Side-chain edits in a minibinder for a GIY-YIG domain-containing protein

The starting design is a 94-residue minibinder that lays its first two helices against a GIY-YIG domain-containing protein from Flavobacteriaceae. Every structure here is computed, and every binding outcome is inferred from those models, with nothing measured.

The target sequence, possibly one domain of the protein: MNFTTYIIYSKTLNRYYVGSTENIDTRLLRHNNGNGSTYTKKANDWVLKWQRDFKTRLEAVSFELLIKRKKSRKYIEYLISTGIQE

The starting binder: SEEERAEDLIDSKKESLASLISIWESARTLSDITKTMRVMENVLEDLQALEEEVEREMSEENAQKVKEVISSASSTIRKMHSDLQRKKRELAAQ

This is the structural model for those sequences.
């Protein structure tokens, strides 16, 4: 079973969102249907830009929180440049 | 707006807390417990820095809203950290 750290982008908001999940496809649909989070319900055009799979939830959550801790749009764009998902 | 930024900060920290709860619930080995405690310590440090930032940069009303969430999240994280610290000591005593 894989756990995923992911980055999604909304062109409408010109914003990124970082999270982790056991099922990226289901999670992306929930973000785009307004059932994701308070932050992501502000748009419905979220697109997957980056993901990384891990064997454990701890690894995926730790990486999610590491990305959030950096508070750096440049770091997010660096990650996206290393692996692109559409 | 400053009000929108305060709400975004509140939502972000509630989500970080939820993420911590999920790994706290699944931490069982000494290694996982140790790593989880370190993640909690990093979040607590970041919450303290955020509290200082909002006091300096936001209106009293908006700063108070954010600080209430910081206080609640910090309390919960400290309880989970204490729980893990006890488990770590018990495992080390085996």
């Amino acid at each position: 079973m894989n756990f995923t750290t992911y980055i999604i982008y909304s062109k409408t908001l010109n914003r990124y969102y970082v999270g982790s999940t056991e099922n990226i496809d289901t999670r992306l649909l929930r973000h785009n249907n307004g059932n994701g989070s308070t932050y992501t319900k502000k748009a419905n055009d979220w697109v997957l830009k980056w993901q990384r799979d891990f064997k454990t939830r701890l690894e995926a959550v730790s990486f999610e929180l590491l990305i959030k801790r950096k508070k750096s749009r440049k770091y997010i764009e660096y990650l996206i440049s290393t692996g692109i998902q559409e | 707006s400053e009000e929108e930024r305060a709400e975004d900060l509140i939502d972000s920290k509630k989500e970080s807390l939820a993420s911590l709860i999920s790994i706290w619930e699944s931490a069982r080995t000494l290694s996982d417990i140790t790593k989880t405690m370190r993640v909690m310590e990093n979040v607590l440090e970041d919450l303290q820095a955020l509290e200082e930032e909002v006091e300096r940069e936001m209106s009293e009303e908006n700063a108070q809203k954010v600080k209430e969430v910081i206080s609640s999240a910090s309390s919960t994280i400290r309880k989970m950290h204490s729980d893990l610290q006890r488990k770590k000591r018990e495992l080390a005593a085996q």

On binder helix 1, Asp8 forms salt bridges with the target's Arg15 and Lys42 and rests against its Tyr39. Binder Asp11 meets target Thr38, and binder Glu15 hydrogen-bonds to target Tyr17 and Ser37. Farther along, the binder meets a helical stretch of the target: Ser19 hydrogen-bonds to target Glu64, Leu20 lies against target Leu65, and Ile23 sits among target Arg57, Leu58 and Val61. From binder helix 2, Asp32 and Lys35 touch target Leu58, while Asn42, Glu45 and Asp46 gather around target Arg69. Each trial edits the best binder so far, called the parent, and is compared with it.

1. What happens when p.Val39Ser puts a small polar side chain in helix 2? The variant is predicted to bind worse. Val39 only grazes target Ser62 and Leu65, yet with serine the binder cannot be placed reliably. Valine may supply useful nonpolar surface or support the binder's own fold, though such light contacts do not settle the cause.

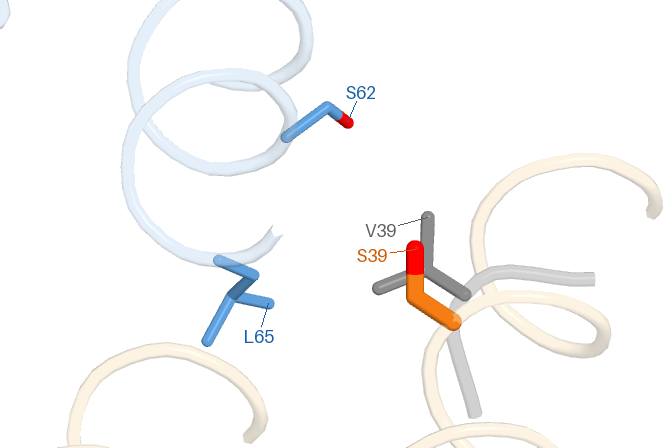
The p.Val39Ser edit beside target Ser62 and Leu65, with the old side chain gray, the new one orange and target residues blue. In every panel, a dashed line is a polar contact in that particular model; the text goes by what most predictions agree on, which may be fewer bonds.

2. Does removing a hydroxyl from helix 1 with p.Ser22Ala matter? Predicted binding is about the same. Serine brushes target Arg57 and Val61, and alanine brushes only Arg57. The hydroxyl appears to contribute little, and the parent stays as it is.

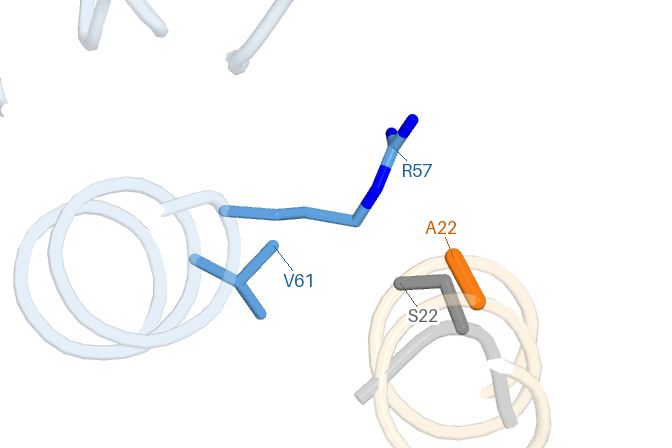
The p.Ser22Ala edit with target Arg57 and Val61.

3. And if p.Leu20Gly removes a whole side chain from that helix? The result is a large predicted loss. Leucine lies against target Leu65, whereas the glycine variant has no dependable modelled position. Glycine gives up hydrophobic contact and also tends to loosen helices, so both effects may contribute.

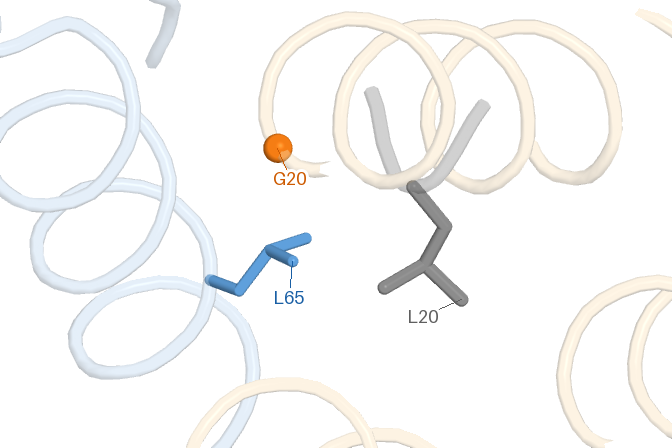
The p.Leu20Gly variant laid onto the parent's pose, with target Leu65.

4. How does an aromatic ring fare in helix 2, through p.Asp32Tyr? It leaves predicted binding essentially unchanged. Both side chains rest against target Leu58, and tyrosine adds a hydrogen bond to that residue's backbone. A new hydrogen bond need not bring a benefit, perhaps because it replaces one with water. Asp32 stays.

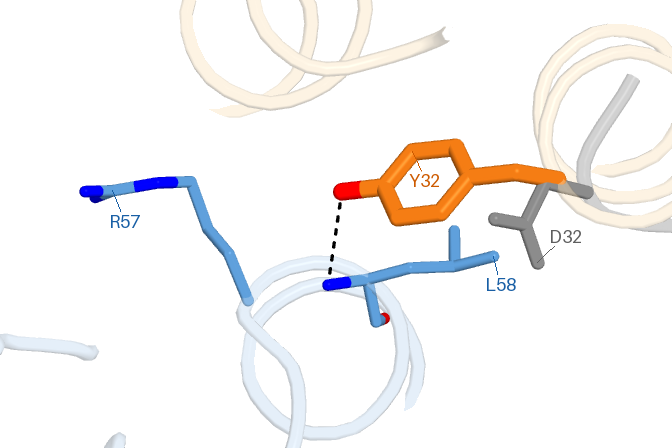
The p.Asp32Tyr edit with target Arg57 and Leu58.

5. What follows when p.Asp46Gln exchanges an acid in helix 2 for a longer, neutral amide? The edit is predicted to destabilize the complex. Asp46 lies against target Arg69 and forms a salt bridge with it, while the glutamine variant's placement is too uncertain to read. Losing the charge pairing is a likely cause.

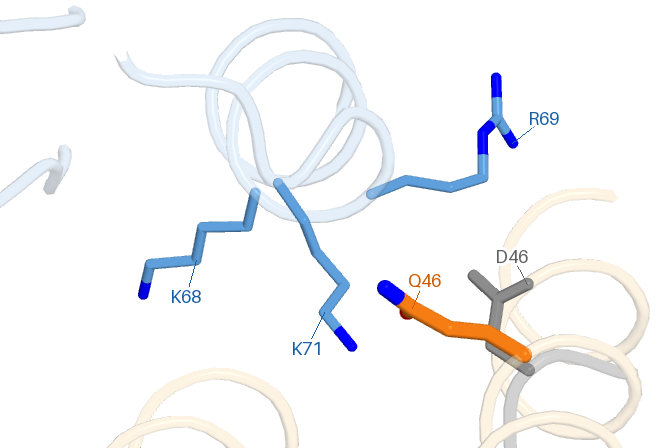
The p.Asp46Gln edit with target Lys68, Arg69 and Lys71.

6. What does glutamine do one turn earlier, as p.Val43Gln? Here it brings a predicted gain. Valine has no consistent contact with the target, but glutamine just reaches target Leu65 and Arg69. Meanwhile, binder Glu45 loses its salt bridge to that arginine. The longer reach may help, although these contacts do not fully explain the result. The Gln43 variant becomes the parent.

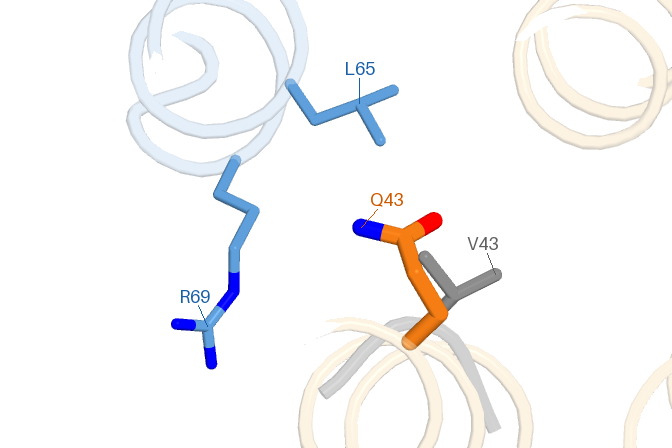
The p.Val43Gln edit with target Leu65 and Arg69.

7. How does the complex respond when p.Ser16Asp adds a negative charge to helix 1? The edit is predicted to stabilize it. Serine only skims target Leu65 and Lys68, whereas aspartate settles against the leucine and forms a salt bridge with the lysine. Binder Gln43 also closes onto target Leu65. These additions apparently outweigh the nearby like charge of target Glu64, and Asp16 is carried forward.

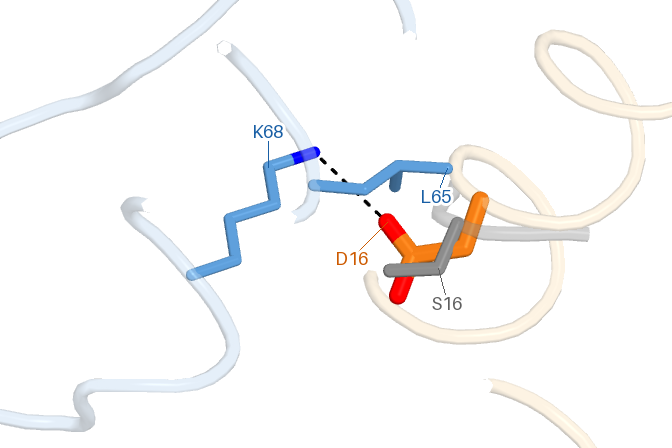
The p.Ser16Asp edit with target Leu65 and Lys68.

8. What if p.Asp16Gln makes that side chain longer and neutral? A predicted loss follows. Glutamine lies against target Leu65 and Lys68 but forms no salt bridge, and binder Gln43 loses its close fit with Leu65. Simply touching the lysine seems insufficient, even with the repulsion from target Glu64 removed.

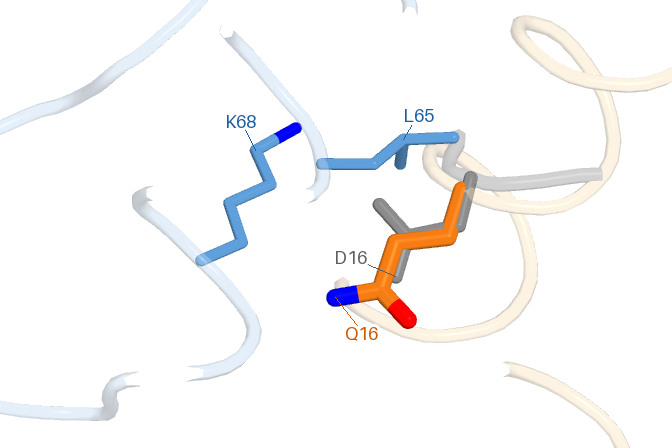
The p.Asp16Gln edit with target Leu65 and Lys68.

9. Does lengthening an acid in helix 2 with p.Asp32Glu make a difference? The prediction hardly moves. Glutamate rests against target Leu58 as aspartate does, and its extra methylene finds no new partner. The parent keeps Asp32.

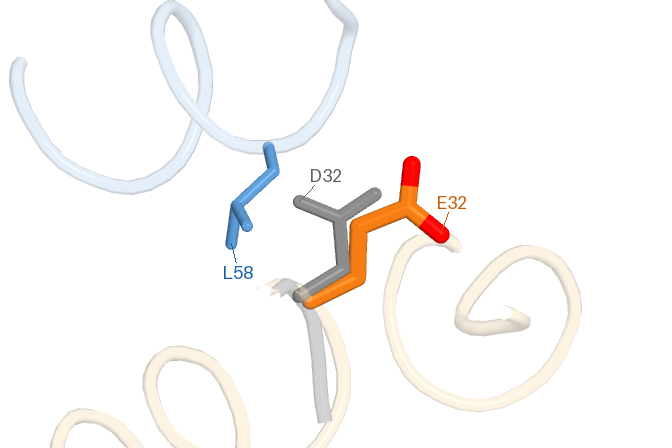
The p.Asp32Glu edit with target Leu58.

10. Where does p.Asp16Ala, with its small, helix-favoring side chain, leave the design? It is predicted to bind worse. Alanine only grazes target Leu65, the salt bridge to target Lys68 disappears, and binder Gln43 again loses its packing against Leu65. Any help to the helix seems too small to pay for those contacts.

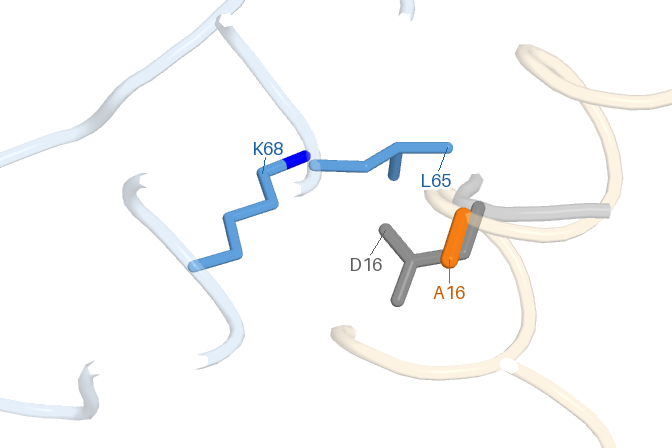
The p.Asp16Ala edit with target Leu65 and Lys68.

11. What comes of a larger hydrophobic side chain in helix 1, through p.Leu20Phe? The outcome is a predicted loss. Phenylalanine still meets target Leu65, but binder Gln43 no longer fits closely against that residue. The rigid ring may disturb the shared patch. Taken with the glycine trial, this suggests that position 20 suits leucine's size and shape.

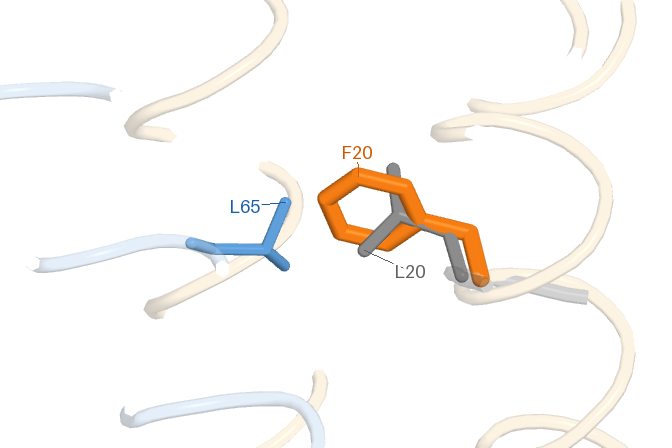
The p.Leu20Phe edit with target Leu65.

12. What is the effect of p.Ser26Glu, which places an acid late in helix 1? This variant is predicted to bind better. Serine scarcely reaches target Arg57, while glutamate lies along it and forms a salt bridge. Binder Ser19 also comes to rest against target Val61. Glutamate plausibly offers both the length to reach the arginine and the charge to complement it. Glu26 joins Asp16 and Gln43 in the parent.

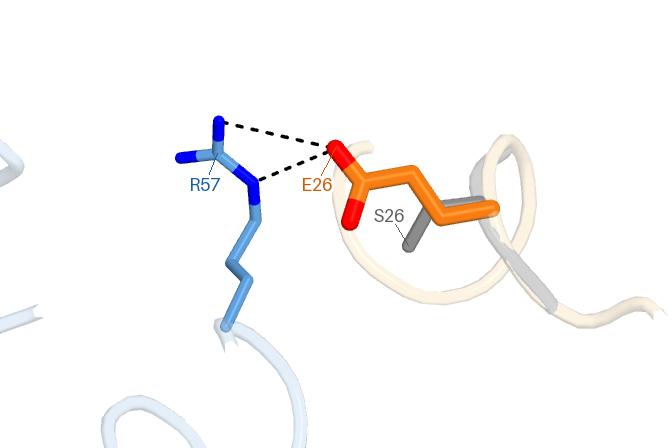
The p.Ser26Glu edit with target Arg57.

13. In this new parent, what does returning to serine with p.Asp16Ser do? It is predicted to destabilize the complex. The salt bridge to target Lys68 and the close fit against target Leu65 both fade to glancing contacts. Binder Ser19 gains a hydrogen bond to target Glu64, but that apparently does not compensate. The preference for aspartate over serine thus holds in both backgrounds.

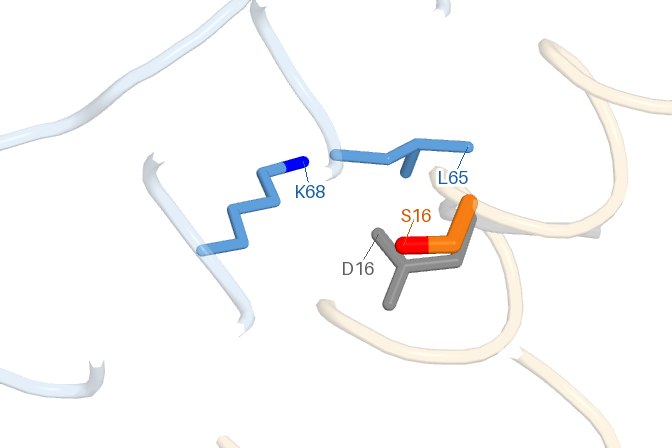
The p.Asp16Ser edit with target Leu65 and Lys68.

14. What if p.Asp16Asn keeps the shape and removes the charge? Predicted binding stays about level. Asparagine retains the contact with target Leu65 and hydrogen-bonds to target Lys68, with no like charge beside target Glu64. Since the longer glutamine shows no such bond, the likely requirement is a well-placed polar link to the lysine, charged or not. Asp16 remains in the parent.

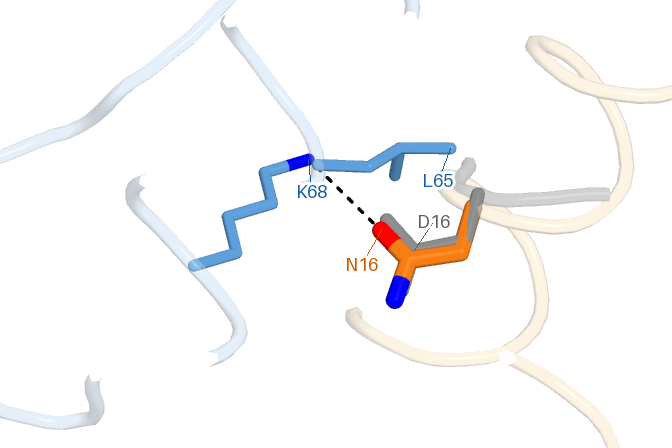
The p.Asp16Asn edit with target Leu65 and Lys68.

15. How does the same position take a broad aromatic side chain, in p.Asp16Trp? The variant is predicted to bind far worse. Tryptophan lies against target Leu65 but loses the link to target Lys68, and a new hydrogen bond from binder Asp11 to target Thr38 does not rescue it. Alanine and serine lose that link at less cost, so bulk may add a penalty, though the contacts do not show how.

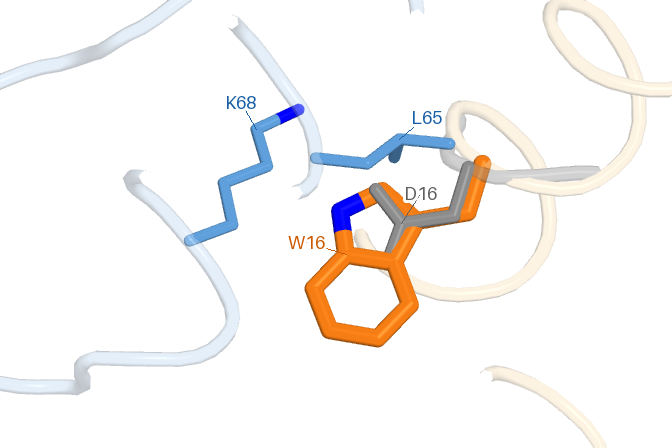
The p.Asp16Trp edit with target Leu65 and Lys68.

16. What about exchanging a branched side chain in helix 1 for a ring, with p.Ile23Phe? The predicted loss is large. Isoleucine nestles among target Arg57, Leu58 and Val61, and with phenylalanine no trustworthy arrangement of the complex emerges. The ring probably fits this surface poorly, although there are no reliable new contacts to confirm it.

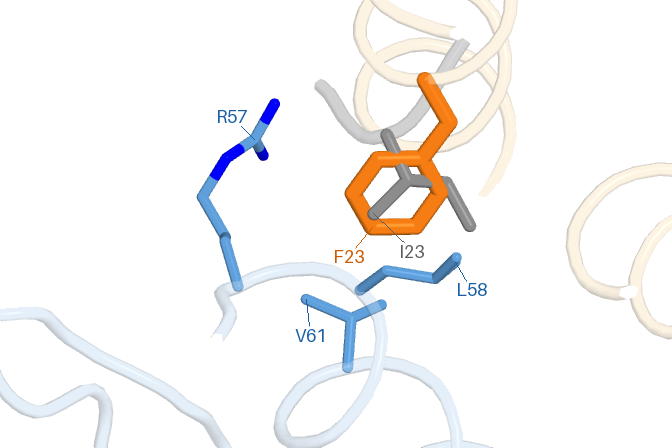
The p.Ile23Phe edit with target Arg57, Leu58 and Val61.

17. Does reversing a charge early in helix 1, through p.Glu7Arg, shift the balance? No appreciable change is predicted. Neither glutamate nor arginine keeps a lasting contact with the target, which probably explains why the sign of the charge matters so little here. Glu7 is retained.

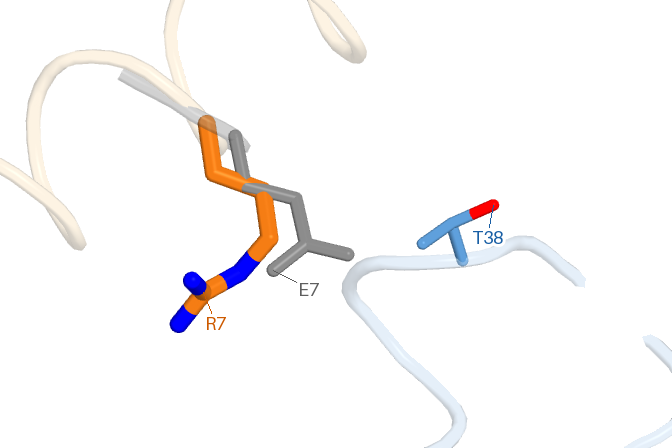
The p.Glu7Arg edit with target Thr38.

18. What happens when p.Asp32Asn neutralizes an acid in helix 2? The variant is predicted to bind about as well as the parent, which keeps Asp32. Asparagine rests against target Leu58, as aspartate, glutamate and tyrosine all do. That contact seems to depend on neither charge nor exact shape.

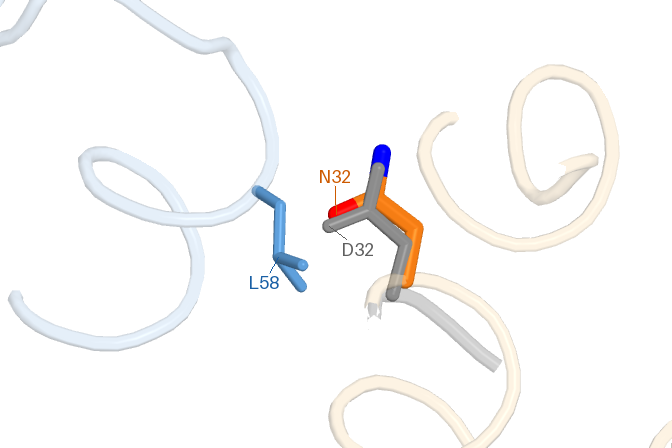
The p.Asp32Asn edit with target Leu58.

The best design overall comes from trial 12. It carries p.Ser16Asp, p.Ser26Glu and p.Val43Gln and is predicted to bind far better than the start. Its confidently modelled interface includes the salt bridge from binder Glu45 to target Arg69 that drops out in trial 6, while binder Ser19 and Asn42 touch the target without their original hydrogen bonds.

Its sequence: SEEERAEDLIDSKKEDLASLISIWEEARTLSDITKTMRVMENQLEDLQALEEEVEREMSEENAQKVKEVISSASSTIRKMHSDLQRKKRELAAQ

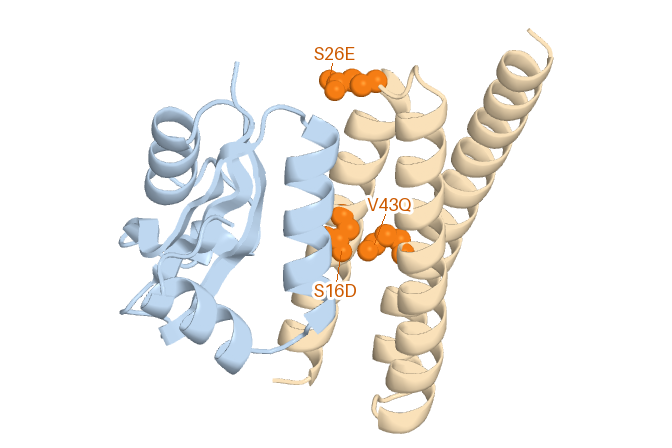
The whole final complex, with the target pale blue, the binder pale orange and the side chains that differ from the start as orange spheres.

What, then, does this target want from a binder? The predictions favor a closely fitted aliphatic center, with binder Leu20 against target Leu65 and binder Ile23 among target Arg57, Leu58 and Val61. They also prefer valine to serine at binder position 39.

Around that center, they favor polar side chains that reach the target's basic residues: aspartate or asparagine at position 16 for Lys68, glutamate at 26 for Arg57, aspartate at 46 for Arg69, and glutamine at 43, which lies against target Leu65. Binder Asp8 and Glu15 make further polar contacts, but no trial tests their importance. Positions 7, 22 and 32 tolerate the substitutions tried without a predicted gain.

The predictions argue against glycine at binder position 20, phenylalanine at 20 or 23, glutamine at 46, and side chains at 16 that give up the polar link to target Lys68, above all tryptophan.